Reading a nanobody interface on the ribonuclease P protein

The target is the ribonuclease P protein component of a Flavobacteriaceae bacterium: MIALHKLKKKSSFDNLFKLGKRFNNDHFSVITLKNNDGNSFYYAVIVSKKNIPLAVNRNKIKRRMRQAVIELYSKFDVSHSSNLFIYNSKETLEFKEIQKKISLLFKKL

The starting binder is a nanobody (VHH): QVQLVESGGGLVRPGGSLRLSCAASGSISSFYAMGWYRQAPGKQRELVARIFKDGSTGYADSVKGRFTISRDNAKNAVYLQMNSLKPEDTAVYYCNAIKLDDDLDEYWGQGTQVTVSS

Predicted structure:
């Protein structure tokens, strides 16, 4: 099973936005970039401030997204990659819906 | 709140050129990146070109050598020069802008249609 790590380096975010492929569904996007010499599935979660203006709600959504990624990455045959999961909804979705929508993005990875 | 308005789309024959413009309602100098995506019917929205705050750029392989992204901070605008257009370039083209700090703000225009056809 590929190791799971949080994406932290600025250069990794720059490369995602420069070179990454994007997949979308109703409420979520993922930007993904395969690693040539990586050994892990790197991830970050980000929430739109425009859509979710209160920080307490953004933090709640981020927590739910991280938990969904942690549970789902082991259920799919994922590549060594960097992955940015983006919340694009004005609704504060419950965990079950977040997990469902993120699982649809994993099918595209 | 930033609004993005695309213009310059239209119908063009293969081998032709178009220049897309994206006007922003506010200063673009603080954006992490701006760029162009496109979406053909039944396909995922794909990155075409991106320009970063430091002026560096990136292009999809399918458009390298044919398309050029540029920005004008004084006019708060981003441009996509599209040369040697092919039928597979037919899509709705969307301007995109990103503010990135601890959180993300992503802005999209409403899109402009580009059709490359005989």
């Amino acid at each position: 099973m590929i190791a799971l790590h949080k994406l932290k380096k600025k250069s990794s975010f720059d490369n995602l936005f420069k070179l990454g492929k994007r997949f979308n569904n109703d409420h979520f996007s993922v930007i993904t970039l395969k690693n040539n010499d990586g050994n892990s599935f790197y991830y970050a979660v980000i929430v739109s401030k425009k859509n979710i203006p209160l920080a307490v709600n953004r933090n709640k959504i981020k927590r739910r997204m991280r938990q969904a990624v942690i549970e789902l990455y082991s259920k799919f045959d994922v590549s060594h990659s960097s992955n940015l999961f983006i919340y694009n909804s004005k609704e504060t979705l419950e965990f079950k819906e977040i997990q469902k929508k993120i699982s649809l993005l994993f099918k595209k990875l | 709140q930033v609004q993005l308005v695309e213009s310059g789309g239209g119908l063009v024959r293969p081998g032709g050129s178009l220049r897309l413009s994206c006007a922003a309602s506010g200063s673009i100098s603080s954006f992490y990146a701006m760029g162009w995506y496109r979406q053909a019917p039944g396909k995922q929205r794909e990155l075409v070109a991106r320009i970063f705050k430091d002026g560096s750029t990136g292009y999809a392989d399918s458009v390298k050598g044919r398309f050029t992204i540029s920005r004008d901070n004084a006019k708060n605008a981003v441009y996509l020069q599209m040369n040697s257009l092919k039928p597979e370039d037919t899509a709705v083209y969307y301007c995109n802008a990103i503010k990135l700090d601890d959180d993300l703000d992503e802005y999209w225009g409403q899109g402009t249609q580009v059709t490359v056809s005989s």

The target site includes a helical stretch carrying F13, D14, F17 and K18, strand residues R22, I46, V47 and I86, a loop bearing S48, K49 and K50, and helical R58 and K62. Numbering is sequential along each chain and follows no antibody scheme. All structures and outcomes here are computed predictions, with no experiment behind them. Each variant carries swaps in the binder and is compared with the incumbent, the best design so far.

1. The swap is D to V at position 103, in CDR3, where the aspartate rests against target K49 and forms salt bridges with R58 and K62. As modeled, it appears to impair binding, and the binder cannot be placed reliably. Losing the bridges with nothing to compensate may be the cause, though one swap cannot show that an acid is required.

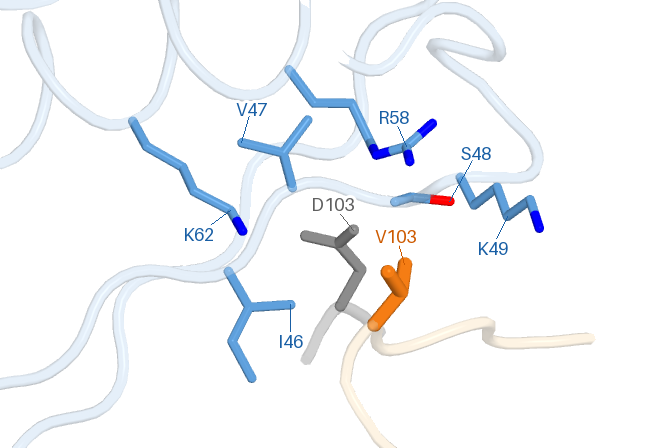
D to V at position 103, with the old side chain gray, the new one orange, and target residues, including K49, R58 and K62, blue. Each close-up shows one of several predicted models, with close polar atoms joined by dashes; the discussion ignores those that don't recur across predictions.

2. This variant combines Y to F at position 32 (CDR1) with F to P at position 52 (CDR2). Binder Y32 hydrogen-bonds to target D14 and lies against D14 and F17, while binder F52 touches those two and K18. Following the swaps, the complex is predicted to be less stable, and no dependable arrangement emerges. Either the missing hydroxyl or the proline's constraint on the loop could be responsible.

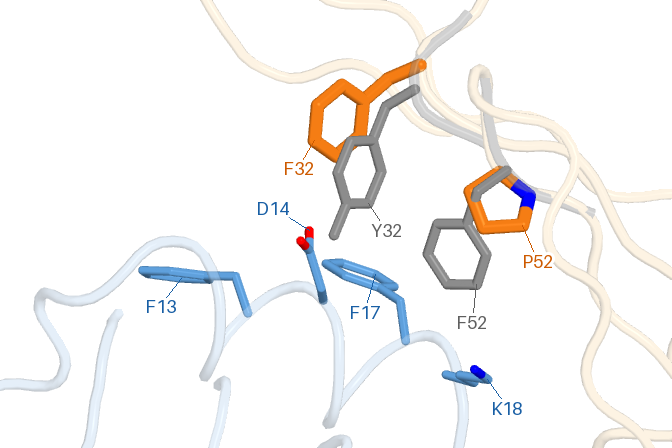
Y to F at position 32 and F to P at position 52, laid onto the incumbent's pose near target D14, F17 and K18.

3. Two CDR3 swaps come together, D to G at position 101 and D to F at position 103. The first aspartate pairs with target K49, the second with R58 and K62. The variant shows greatly improved predicted binding and becomes the incumbent. Binder G101 grazes target I46, and binder F103 lies against target K49. Binder L104 gains target F17 but loses a backbone bond to K49, while binder D105 adds a hydrogen bond to target S48 and packing against K50. The loop may settle better without these acids, but neither swap can be credited alone.

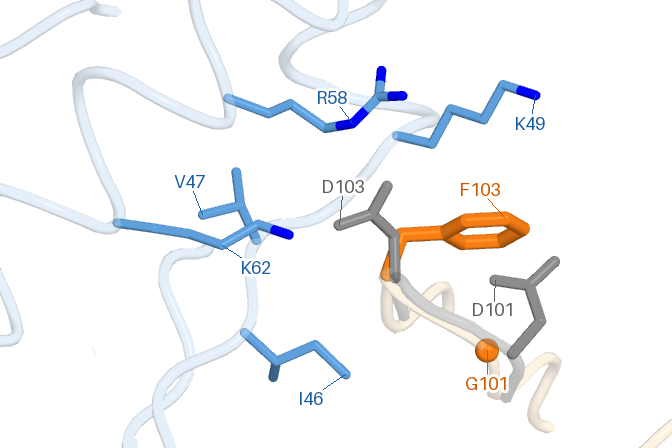
D to G at position 101 and D to F at position 103, near target I46, K49, R58 and K62.

4. The swaps are F to E at position 52 and E to D at position 106 (CDR3). Binder F52 touches target F17 and K18; binder E106 forms a salt bridge with target R22 and bonds through its backbone to K50. Introduced together, they give a predicted affinity that is severely compromised, with no trustworthy placement. A charge beside an aromatic ring, or an acid too short for its partner, could explain this.

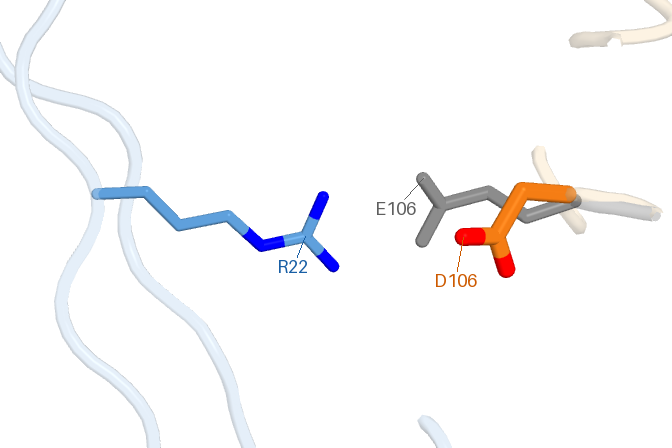
E to D at position 106, laid onto the incumbent's pose beside target R22.

5. Here F to L at position 52 accompanies Y to D at position 107 (CDR3). The phenylalanine touches target F17 and K18, and the tyrosine only brushes target K50. With both swaps, the binder is predicted to grip far better, and both carry forward. Binder L52 sits against target D14 and K18, and binder D107 forms a salt bridge with target K50. Binder R50 and L100 also gain contact with target K18 and F17, respectively. The new charge pair plausibly helps, but its share cannot be separated from the repacking.

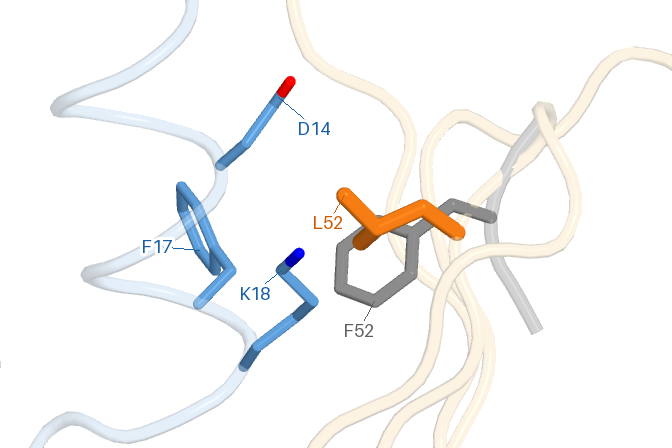
F to L at position 52, beside target D14, F17 and K18.

6. The swap is D to P at position 105, in CDR3. The aspartate hydrogen-bonds to target S48 and to the backbone of K49 and K50, nestling against both lysines. In the model, proline appears to impair binding severely, leaving the binder's placement uncertain. It cannot supply those side-chain bonds and may also distort the loop.

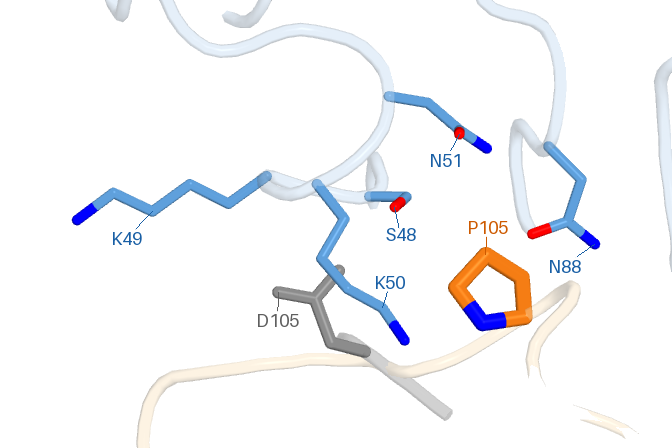
D to P at position 105, laid onto the incumbent's pose near target S48, K49 and K50.

7. D to Q at position 105 replaces the same aspartate at the target's S48 to K50 loop. Following this swap, the computed complex is less stable. Binder Q105 finds no lasting partner, binder L104 loses target F17, and binder E106 and D107 lose their bonds to target K50. New contacts, from binder F103 to target R58 and binder L104 to the target K49 backbone, do not make up the difference. Glutamine is probably too long for this niche.

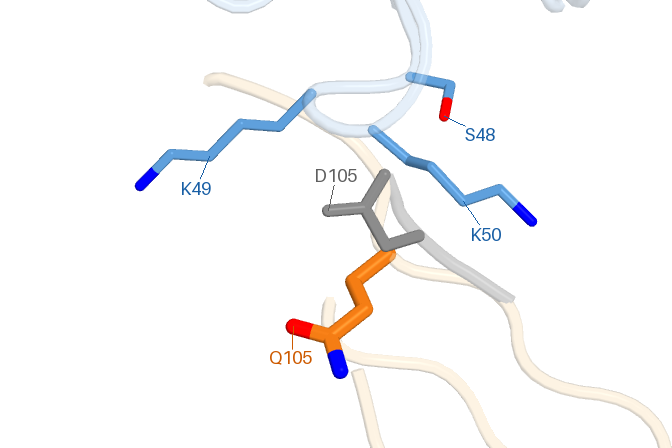
D to Q at position 105, beside target S48, K49 and K50.

8. The swap is R to Y at position 50, in CDR2, where arginine hydrogen-bonds to the backbone of target F17 and leans on K18. The variant shows sharply reduced predicted binding and yields no reliable bound structure. A rigid ring probably cannot reproduce arginine's flexible reach.

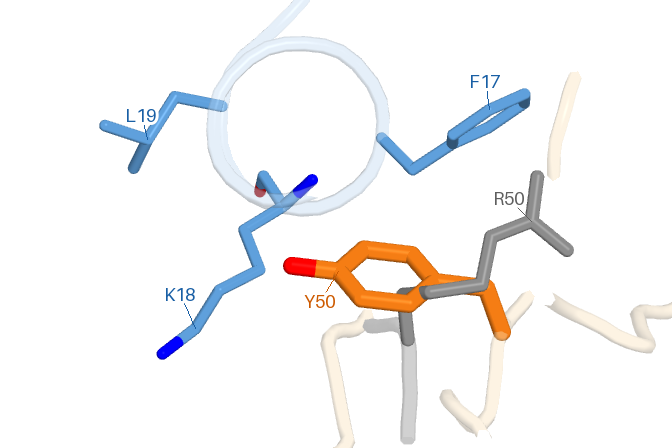
R to Y at position 50, near target F17, K18 and L19.

9. This variant joins F to L at position 103 with L to K at position 104. Binder F103 touches target K49; binder L104 sits among target F17, I46 and I86 and pairs its backbone with V47. Together the swaps give a badly compromised predicted affinity, and the model cannot settle on a placement. Putting lysine's charge into a hydrophobic patch is a likely cost, although losing the ring may matter too.

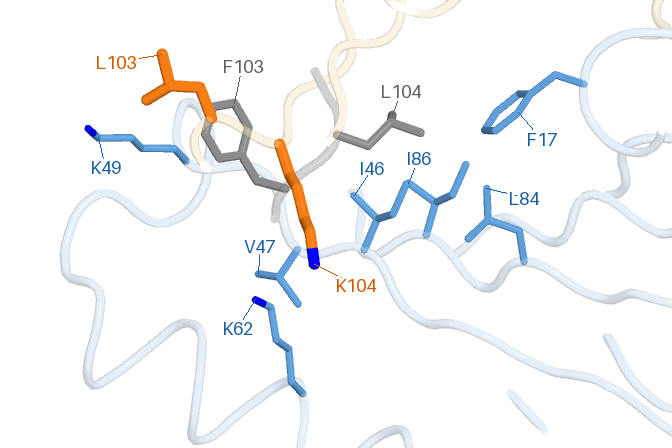
F to L at position 103 and L to K at position 104, near target F17, I46, K49 and I86.

10. D to W at position 102 comes with D to Q at position 105. Binder D102, in CDR3, skims target I46 and K62, while binder D105 holds the target's S48 to K50 loop. With this pair, the binder is expected to grip far worse. The backbone of binder W102 bonds to target K62, but binder Q105 again lacks a steady partner and binder L104 loses target F17. Glutamine was already unfavorable alone, and tryptophan may add to the cost.

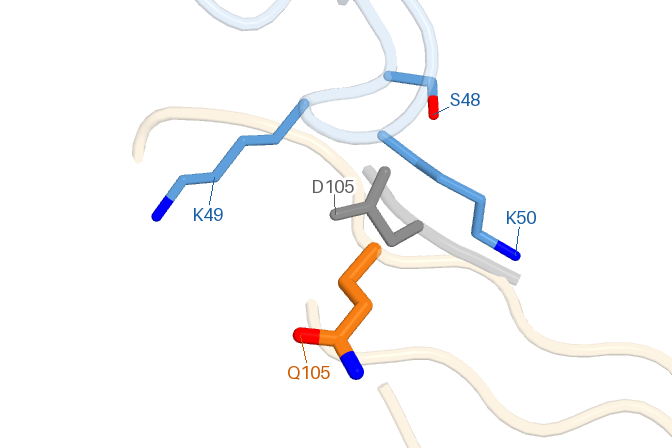
D to Q at position 105, near target S48, K49 and K50.

11. The swap is Y to E at position 59, a CDR2 residue in only glancing contact with target K18 and L19. As modeled, it appears to leave binding essentially unaffected, so the incumbent stays. Glutamate is just as peripheral, probably too loosely engaged for its charge to help.

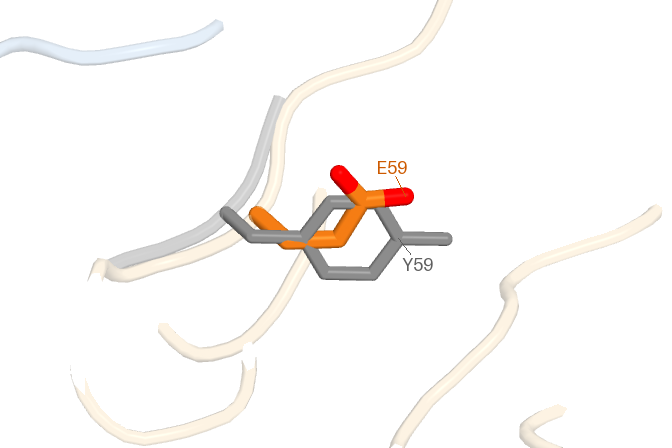
Y to E at position 59, with no target residue near enough to draw.

12. L to I at position 104 alters the residue that meets target F17, I46 and I86 and pairs with the V47 backbone. Following the swap, the predicted complex is more stable, and this variant becomes the incumbent. Isoleucine keeps the same partners, so the contacts do not explain the gain. Its branched shape may suit an extended backbone.

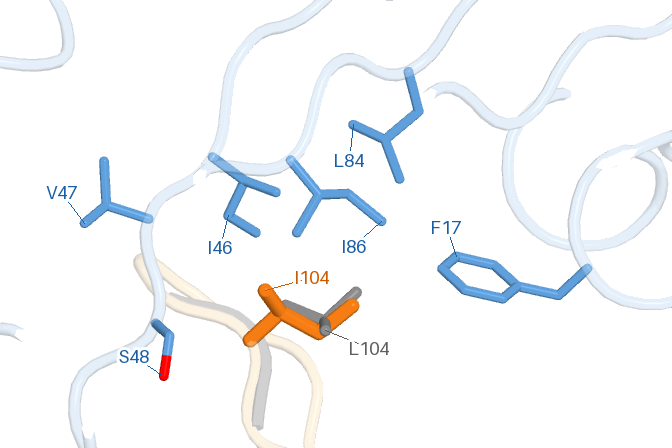
L to I at position 104, among target F17, I46, V47 and I86.

13. The swap is G to M at position 101, where glycine scarcely meets target I46. The variant shows greatly reduced predicted binding. Methionine reaches target F13 and F17, and binder Y32 and F103 gain contacts. However, binder L100 loses target F17, and binder D102 and I104 lose their backbone bonds to target K62 and V47, respectively. The added bulk probably shifts CDR3 out of its seat.

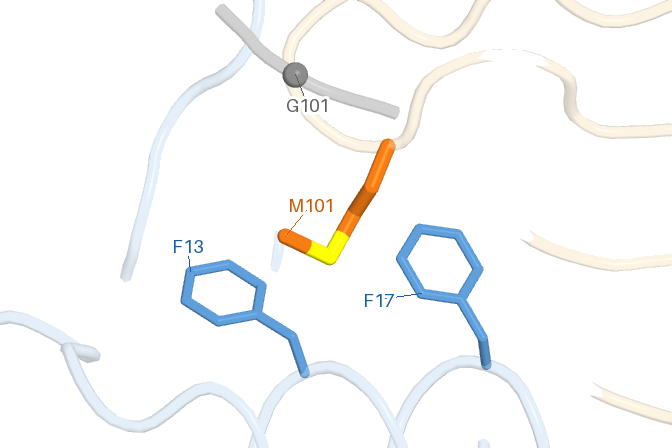
G to M at position 101 near target F13 and F17, with the old binder laid onto the new pose.

14. D to N at position 105 replaces the acid bonded to target S48 and the K49 and K50 backbone. Introduced into the binder, it gives a predicted affinity that is roughly conserved, and the incumbent stays. Asparagine keeps the bonds to that backbone, though not to target S48, and some contacts shift elsewhere. Set beside glutamine, this suggests that length and hydrogen bonding matter more here than charge.

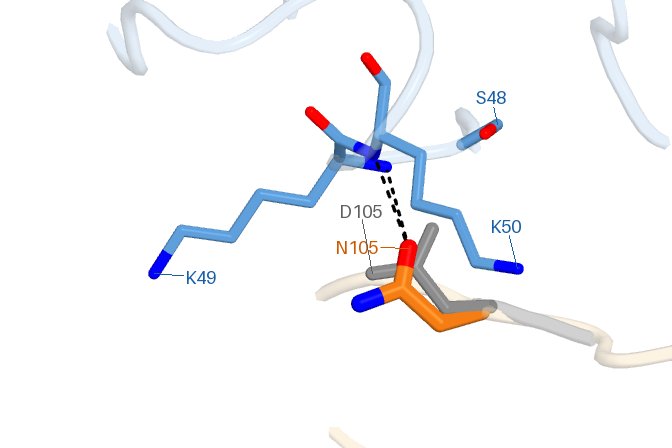
D to N at position 105, beside target S48, K49 and K50.

15. The swaps are R to S at position 50 and L to F at position 52. Arginine bonds to the target F17 backbone and touches K18; leucine touches target D14 and K18. With both changed, the modeled binder grips worse. Serine hardly reaches target F17 and K18, although phenylalanine rests against both. The lost hydrogen bond is a plausible cause, but the swaps are not tested separately.

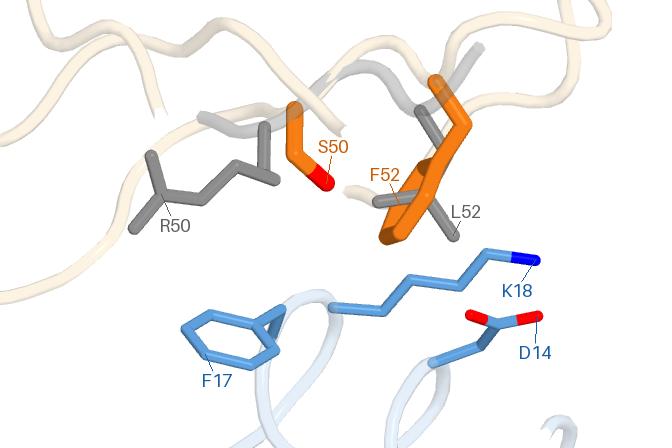
R to S at position 50 and L to F at position 52, near target D14, F17 and K18.

16. The swap is E to Q at position 106, whose glutamate pairs with target R22 and bonds through its backbone to K50. In the model it appears to impair binding. Glutamine keeps the backbone bond but offers target R22 only a hydrogen bond, and binder D102 loses its bond to target K62. Charge therefore seems to matter at this position.

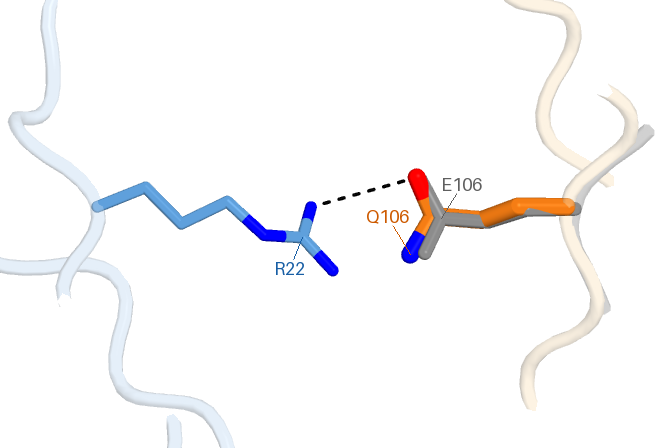
E to Q at position 106, beside target R22.

The best design is variant 12, predicted to bind far better than the start, with a confidently modeled interface. It carries F to L at position 52, D to G at position 101, D to F at position 103, L to I at position 104 and Y to D at position 107.

Its sequence is: QVQLVESGGGLVRPGGSLRLSCAASGSISSFYAMGWYRQAPGKQRELVARILKDGSTGYADSVKGRFTISRDNAKNAVYLQMNSLKPEDTAVYYCNAIKLGDFIDEDWGQGTQVTVSS

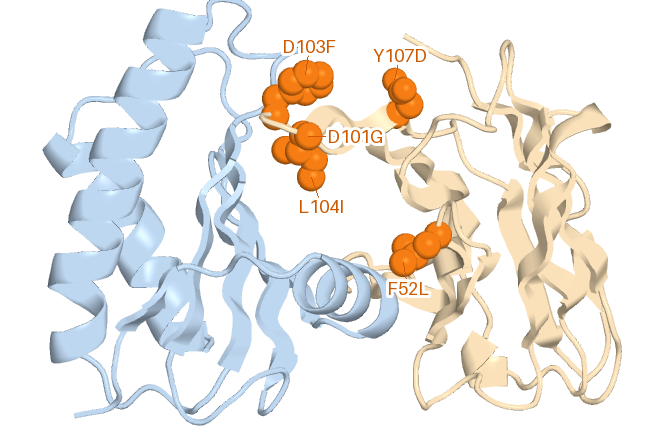
The whole final complex, with the target pale blue, the binder pale orange, and side chains that differ from the start as orange spheres.

The predictions favor a CDR3 that covers the target's hydrophobic patch and meets its basic surroundings with well-placed polar groups. At binder position 104 they favor a hydrophobic side chain, isoleucine over leucine, against target F17, I46 and I86. Position 105 suits a short hydrogen-bonding residue, D or N, facing the target K49 and K50 backbone, and position 106 suits glutamate opposite target R22. Binder G101 with F103, and L52 with D107, are supported as pairs. Along the target helix, the favored design keeps binder Y32 and R50 as hydrogen-bond donors, with binder I98 and L100 against target F17.

The predictions disfavor methionine at binder position 101, proline or glutamine at 105, loss of charge at 106 and replacement of R50, and probably a charge at 104. Extra contacts or salt bridges are no guarantee of better predicted binding when they come at the expense of the loop's fit.